The target is an ATP-binding protein from Sphingomonas, or possibly a single domain of it.

Target sequence: MTLIVVHGAESTGKTTLGRELASAHGGLFLPEFGRTWCEIFGTDCTAEDLVEIGQYQQRNIEEALADRPFVISDTDSLMTAAWAEMMLGAVPPELLGARKADLYLHCAIDVPFVDDGLRIFGNPVERQRFDSIARQVLEEAGVRVLEVSGNWDHRLAIASAAVEELLSAAKA

The binder was a nanobody of 115 residues, numbered here sequentially along the chain rather than by an antibody scheme.

Starting design: QVQLQESGGGLVQAGGSLRLSCAVSGIDFDEASMYWYRQAPGKQRELVAIIFRSGRKGYADSAKGRFTISRDNTKNTVYLQMDNLKPEDTAVYYCNALYGNDFYWGQGTQVTVSS

A model of the two together, with the target as the first chain:
């Protein structure tokens, strides 16, 4: 079984990329529970909120992998850890211990921010800081990361190639 | 064995009320967060309400002001009180529990709201 996670700041196209890759390669796409959470409770999250968000997302991932050979998740608990660092200055350890993906696609912030009514980190300085924290969390977890940048065609091409390589290696 | 059993669904006229129950066995209910979802015909399952083990509550926009989630830890039961029901509330309603690193689903209860 193969797990890929799309990771990155808001308005980077990560959700669209993840959905397209899942469709193109016969994978299951899992949406981000944290977005549903914020629609209900807003964006002012406590440590307890972030632990709940992260644990729920990881449980969705585990259920999907039990049923499907290839899963692309729109974030996992490492992205929730980045939110915790940005919002609280500390990361609850419950966010760091779950299953890691085979590959993280880090979607760069070199595309315009689009405000969708959940106004978080639209300030260019804060967007850059959040992206740096998101990258640092992946580095500290020691996971395999592919940086995804440029226009849509370039992003899709490099990500698709990485997916194909990963699926071929899983056969071995 | 963990079991979640929904009840309280049925047919009701628009403007009416129903109370759904979900009885939970096989886990320490006091330590579970409880969720209500619904799925209308031809649509994806959507979150309706959350109640944490602390009793803190949250609602989707479609439910705010009309629905109330509650829990009774002495009966290991979560409730959804649904008031001022509309035909668009017609769906199968599911309870869901997050307990530690696991979560569990009920089989659902049908709610039908006639105009």
């Amino acid at each position: 079984m193969t797990l890929i996670v799309v990771h990155g700041a808001e308005s980077t196209g990560k959700t669209t990329l993840g959905r397209e890759l899942a469709s193109a390669h016969g994978g299951l796409f899992l949406p981000e529970f944290g977005r549903t959470w914020c629609e209900i409770f807003g964006t002012d999250c406590t440590a307890e909120d972030l632990v709940e968000i992260g644990q729920y997302q990881q449980r969705n991932i585990e259920e999907a992998l039990a049923d499907r050979p290839f899963v692309i998740s729109d974030t996992d608990s490492l992205m929730t850890a980045a939110w915790a660092e940005m919002m609280l200055g500390a990361v609850p350890p419950e966010l760091l211990g779950a299953r890691k993906a085979d590959l993280y696609l880090h979607c760069a912030i070199d595309v315009p921010f689009v405000d969708d009514g959940l106004r978080i980190f639209g300030n260019p300085v804060e967007r850059q800081r959040f992206d740096s924290i998101a990258r640092q969390v992946l580095e500290e977890a020691g996971v395999r990361v592919l940086e995804v940048s440029g226009n849509w065609d370039h992003r899709l091409a490099i990500a698709s190639a990485a997916v194909e390589e990963l699926l071929s290696a899983a056969k071995a | 064995q963990v079991q979640l059993q929904e009840s309280g669904g049925g047919l009701v006229q628009a403007g009416g009320s129903l109370r759904l129950s979900c009885a939970v066995s096989g886990i320490d209910f006091d330590e579970a967060s409880m969720y209500w979802y619904r799925q209308a015909p031809g649509k994806q399952r959507e979150l309706v309400a959350i109640i944490f083990r602390s009793g803190r509550k949250g609602y989707a926009d479609s439910a705010k002001g009309r629905f109330t989630i509650s829990r009774d830890n002495t009966k290991n039961t979560v409730y959804l009180q649904m008031d001022n029901l509309k035909p668009e509330d017609t769906a199968v309603y599911y309870c869901n529990a997050l307990y530690g690193n696991d979560f569990y689903w009920g089989q659902g209860t049908q709610v039908t709201v006639s105009s």

The site lay on helices of the target and combined the aromatic and aliphatic residues F33, W37, I40, F41 and Y56 with the polar and charged residues T36, E48, D49, E52, Q55, R59, N60 and E63. All structures and outcomes below were computed rather than measured, so they are plausible but untested predictions.

## Design 1: D102->E

The mutation D102->E in CDR3 improved predicted binding. The aspartate had only grazed the target's R59, whereas the glutamate formed a salt bridge with it. An extra methylene probably brought the same negative charge within reach of the arginine. Although the binder's L98 lost its packing against the target's E52, this design became the running best.

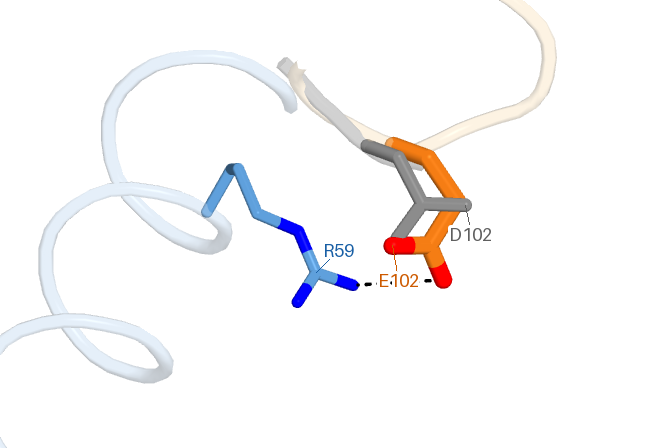
D102->E beside the target's R59, with the old side chain in gray, the new one in orange and the target in blue. Throughout, dashed lines are the polar contacts of just the one model drawn; the discussion ignores those that don't recur across predictions.

## Design 2: F103->L

Predicted binding improved greatly with F103->L, also in CDR3. The phenylalanine had rested on the target's Y56, R59, N60 and E63, while the leucine kept only Y56 and R59. Elsewhere, the binder's L98 regained the target's E52, N101 packed against Q55, and framework W105 formed a hydrogen bond to E63. The smaller hydrophobic side chain may have let its neighbors settle closer to the target. The mutation was carried forward.

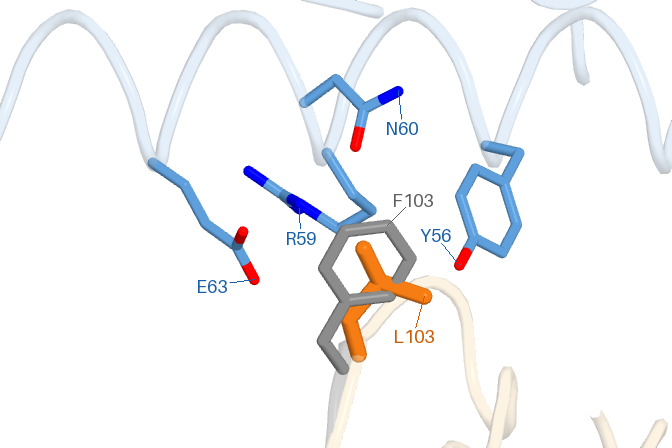
F103->L with the target's Y56, R59, N60 and E63.

## Design 3: E102->T

E102->T in CDR3 sharply reduced predicted binding. The salt bridge to the target's R59 gave way to a marginal contact, and the binder's N101 left Q55, although its Y35 gained packing on F33. Threonine is short and neutral, so the comparison with aspartate and glutamate suggested that this position needed both reach and charge. E102 stayed.

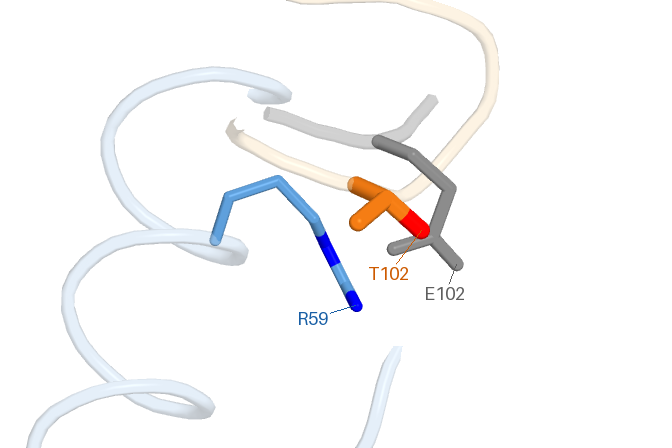
E102->T near the target's R59.

## Design 4: K57->T

With K57->T in CDR2, predicted binding was reduced. Lysine and threonine alike only brushed the target's F41, so the contacts did not explain the loss. The running best kept K57.

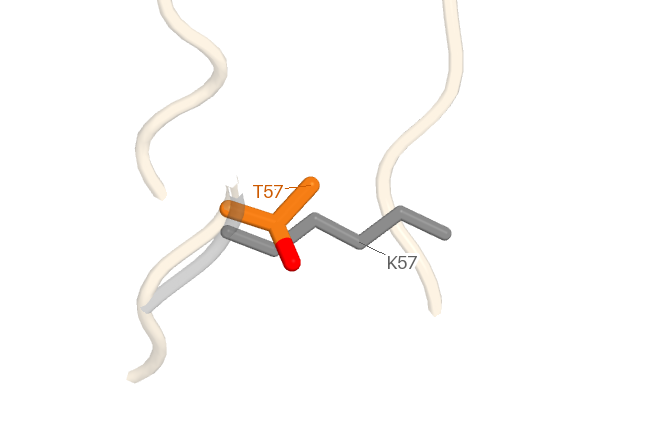
K57->T, with no target residue close enough to be drawn.

## Design 5: Y35->M

The CDR1 mutation Y35->M caused a large reduction in predicted binding. The tyrosine had donated a hydrogen bond to the target's E52 and packed against Y56; with methionine, the nanobody could not be placed reliably on the target. Methionine is hydrophobic but has neither ring nor hydroxyl, which probably made it a poor substitute. The mutation was dropped.

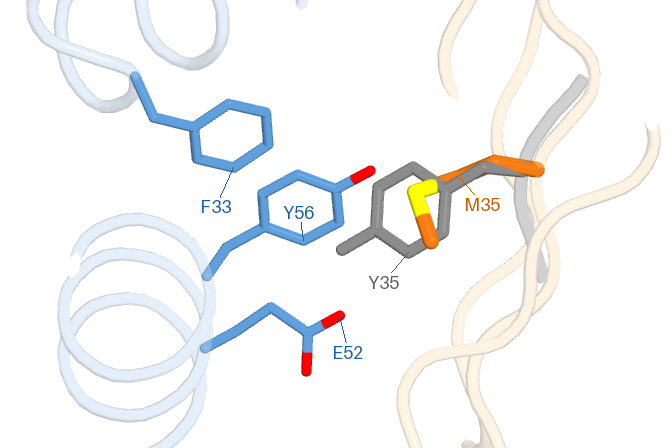
Y35->M, with the variant laid onto the earlier design's pose, beside the target's F33, E52 and Y56.

## Design 6: Y35->P

Y35->P, at the same position, also reduced predicted binding greatly and was discarded. Again no dependable binding arrangement emerged. Proline could not reproduce the tyrosine's contacts with the target's E52 and Y56, and may also have disturbed the backbone. Both substitutions pointed to a need for a ring bearing a hydrogen-bond donor.

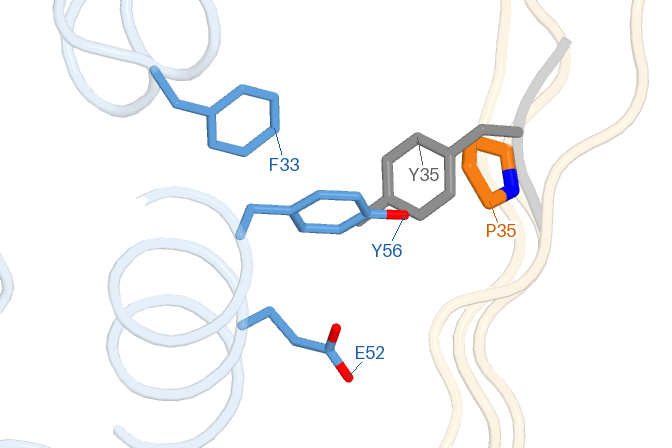
Y35->P with the target's F33, E52 and Y56.

## Design 7: N101->H

Predicted binding fell steeply with N101->H in CDR3. The backbone hydrogen bond to the target's R59 survived, and the asparagine's packing against Q55 was exchanged for a hydrogen bond from histidine. These contacts gave no clear reason for the loss, though the bulkier ring may have suited the loop poorly. N101 was retained.

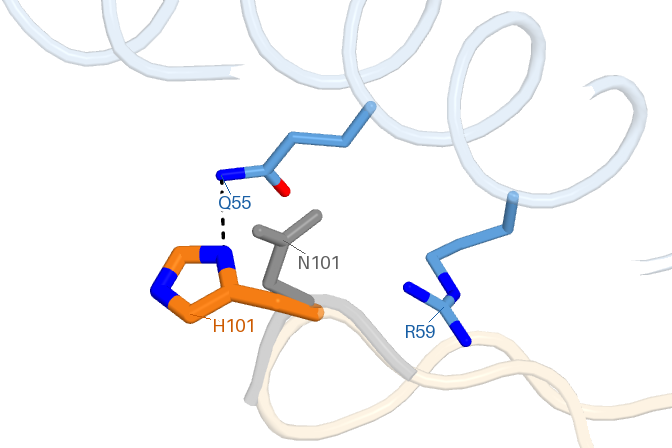
N101->H beside the target's Q55 and R59.

## Design 8: Y59->V

The binder mutation Y59->V in CDR2 left predicted binding essentially unchanged. Both side chains lay at the fringe of the target's I40, so the ring apparently contributed little. The binder's I50 gained packing on I40 without evident benefit, and the running best stood.

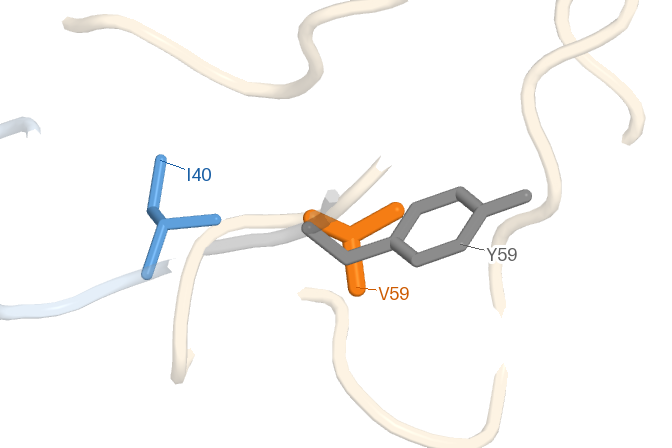
The binder's Y59->V near the target's I40.

## Design 9: L103->R

L103->R in CDR3 greatly reduced predicted binding. Leucine had packed against the target's Y56 and R59, but the arginine variant had no well-defined placement. A long, positive side chain next to R59 probably brought both crowding and repulsion. Leucine, the most compact residue tried here, remained.

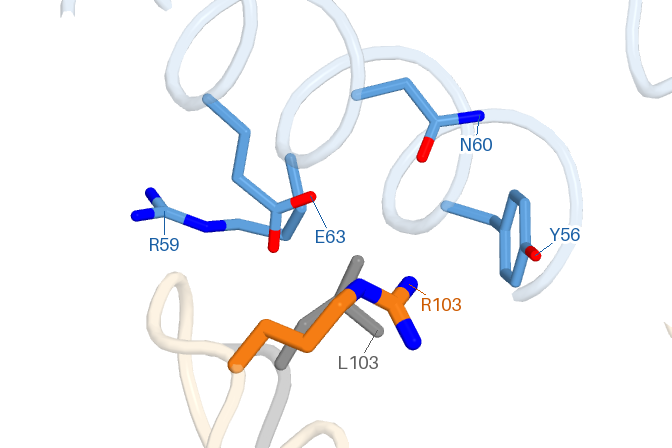
L103->R with the target's Y56, R59, N60 and E63.

## Design 10: F52->L

For the binder's F52->L in CDR2, predicted binding was improved. The phenylalanine had touched the target's W37, F41 and E52. Leucine kept the aromatic partners and gave up the glutamate, while the binder's I50 gained packing on I40. A smaller side chain may have fitted the hydrophobic patch without pressing on the acidic residue beside it. This design became the running best.

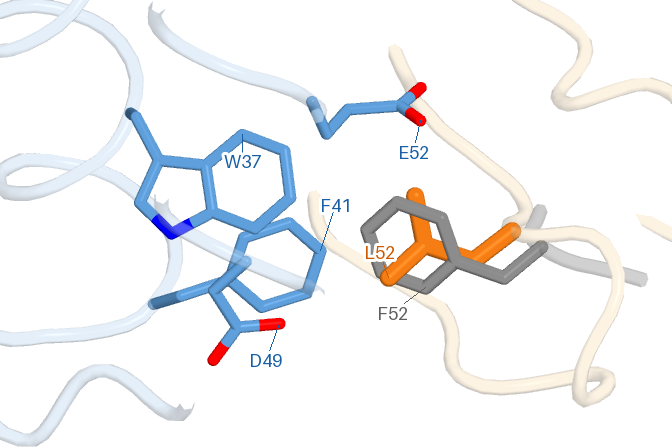
The binder's F52->L with the target's W37, F41, D49 and E52.

## Design 11: K57->R

Predicted binding was about the same after K57->R in CDR2. Arginine preserved the positive charge and, like lysine, made only glancing contact with the target's F41. The mutation was not adopted.

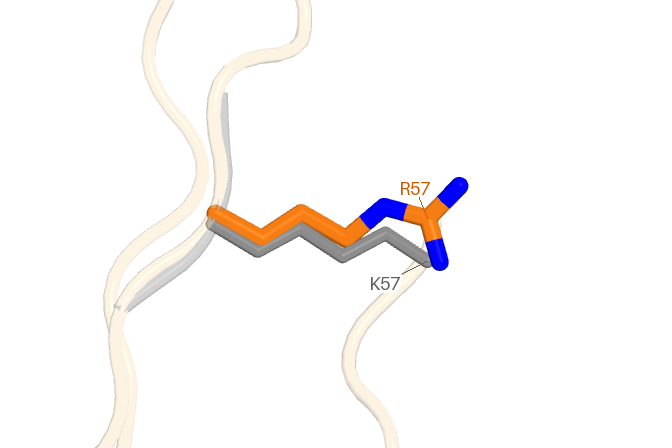
K57->R, with no target residue near enough to show.

## Design 12: S33->N

The binder's S33->N in CDR1 made no appreciable difference to predicted binding. Asparagine kept the serine's hydrogen bond to the target's E52 and also packed against it. The binder's R56 gained a hydrogen bond to the backbone of F41, and L98 gained packing on Q55. Either small donor seemed adequate despite these additions, and S33 stayed.

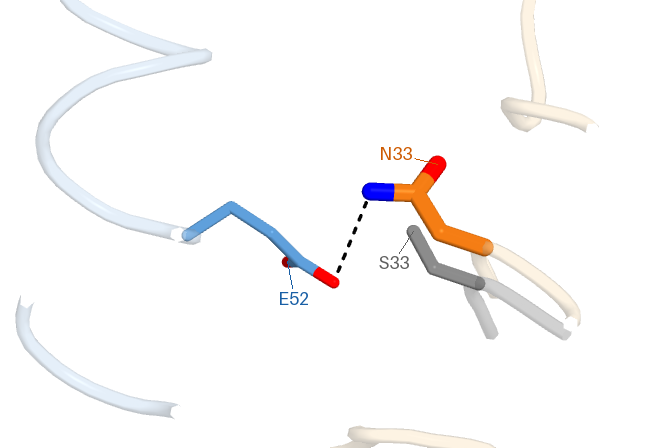
The binder's S33->N beside the target's E52.

## Design 13: G58->A

G58->A in CDR2 reduced predicted binding by a wide margin. Glycine had lain just within reach of the target's I40 and F41. Alanine packed against F41, but the binder's I50 lost I40. Even a methyl group may have been enough to hold this part of the nanobody away from the helix, so glycine was kept.

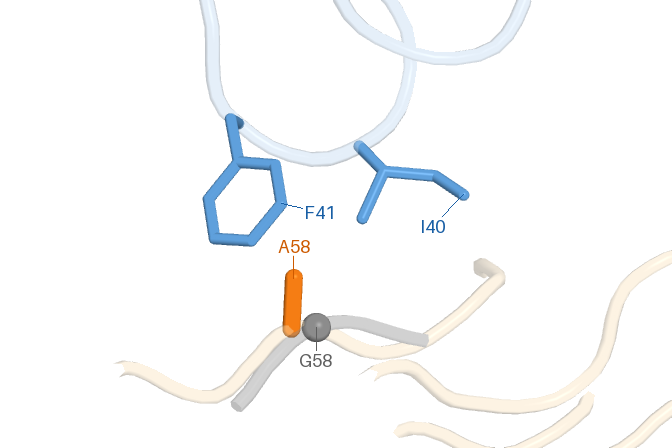
G58->A with the target's I40 and F41.

## Design 14: R53->D

With R53->D in CDR2, predicted binding was effectively unchanged. The arginine had formed a salt bridge with the target's E48, whereas the aspartate made no lasting contact. Salt bridges exposed to water often contribute little, which may have been the case here. The running best retained R53.

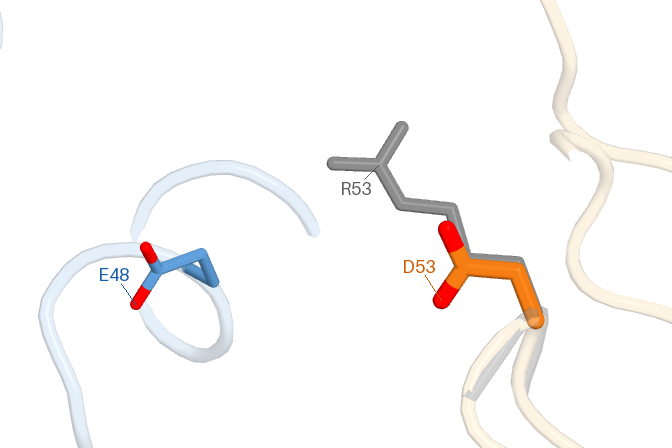
R53->D near the target's E48.

## Design 15: K57->M

K57->M in CDR2 neither improved nor reduced predicted binding noticeably, and was not kept. Methionine skimmed the target's F41 as lysine had, so the charge appeared dispensable. Long side chains were tolerated here while the short, branched threonine was not, perhaps reflecting an effect on the binder's own structure.

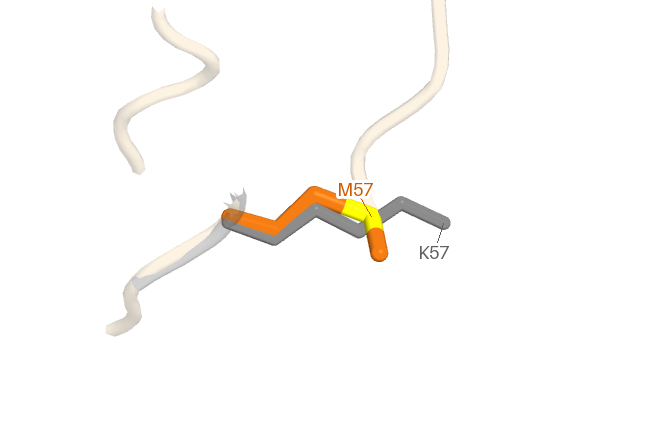
K57->M, with no target residue close enough to appear.

## Design 16: N96->M

A large reduction in predicted binding followed N96->M in CDR3. The asparagine's hydrogen bond to the target's Y56 was replaced by packing alone. The binder's E102 gained packing on R59, but its Y37, L47 and I50 lost their packing on the target's Y56, T36 and I40, respectively. The longer side chain probably shifted the whole interface, and the mutation was rejected.

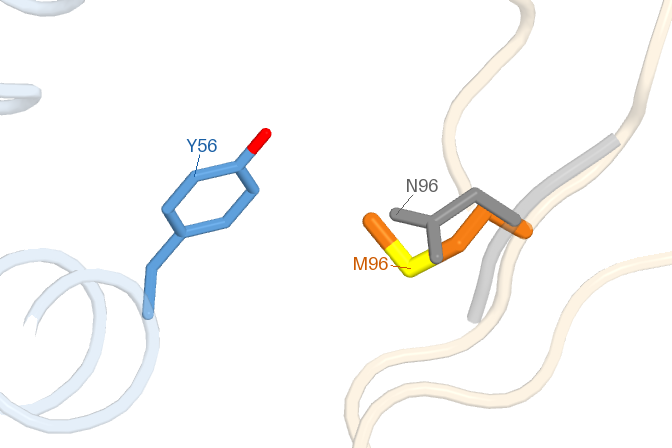
N96->M beside the target's Y56.

## Design 17: N96->R

N96->R, at the same position, reduced predicted binding. Arginine kept the hydrogen bond to the target's Y56, packed against it, and added a hydrogen bond to N60 and a salt bridge to E63. However, the binder's L98 lost Y56 and its R53 lost E48. As with methionine, extra length seemed to displace other contacts, though the polar interactions may have softened the cost. N96 stayed.

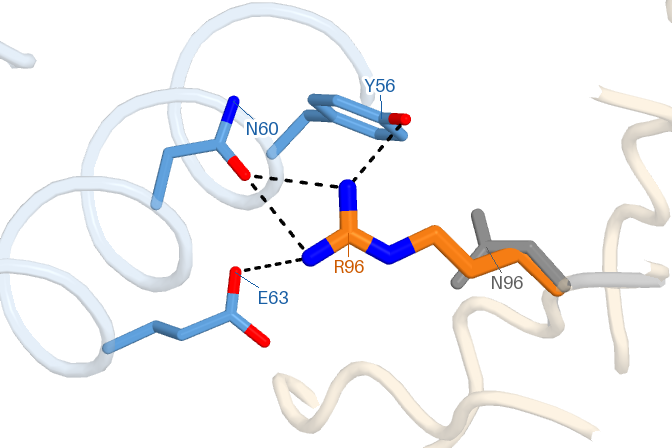
N96->R with the target's Y56, N60 and E63.

## The final design

The best overall was design 10, which carried D102->E, F103->L and F52->L. Its predicted binding was greatly improved over the start, and its interface was modelled with confidence.

Final sequence: QVQLQESGGGLVQAGGSLRLSCAVSGIDFDEASMYWYRQAPGKQRELVAIILRSGRKGYADSAKGRFTISRDNTKNTVYLQMDNLKPEDTAVYYCNALYGNELYWGQGTQVTVSS

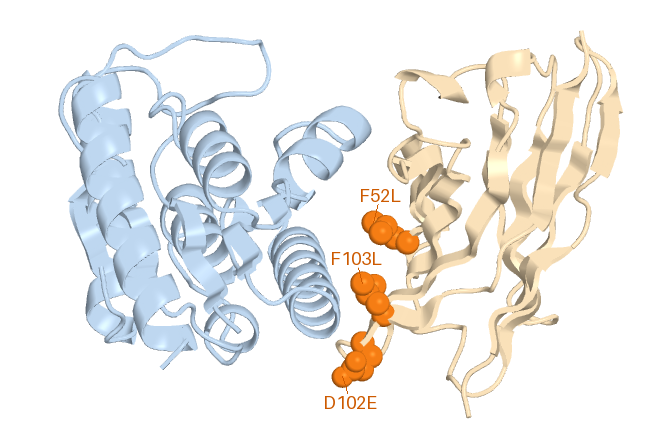
The whole final complex, with the target in pale blue, the binder in pale orange and the side chains that differ from the start as orange spheres.

Around the target's Y56 and E52, the predictions favored tyrosine at binder position 35, a compact polar asparagine at 96 and a small hydrogen-bond donor at 33, supported by the binder's Y37 and L98, which were never varied. At the target's R59, they favored glutamate at 102 for its reach and charge, flanked by asparagine at 101 and leucine at 103. On the patch formed by the target's W37, I40 and F41, they favored leucine at 52 and glycine at 58, alongside the unvaried L47 and I50.

Binder positions 53 and 59 tolerated the substitutions tried, and 57 accepted long side chains but not threonine. The changes to avoid were removing the tyrosine at 35, removing the charge at 102, placing arginine at 103, and adding bulk at 58, 96 or 101. Overall, the predictions favored side chains that fitted without displacing their neighbors over those that simply made more contacts.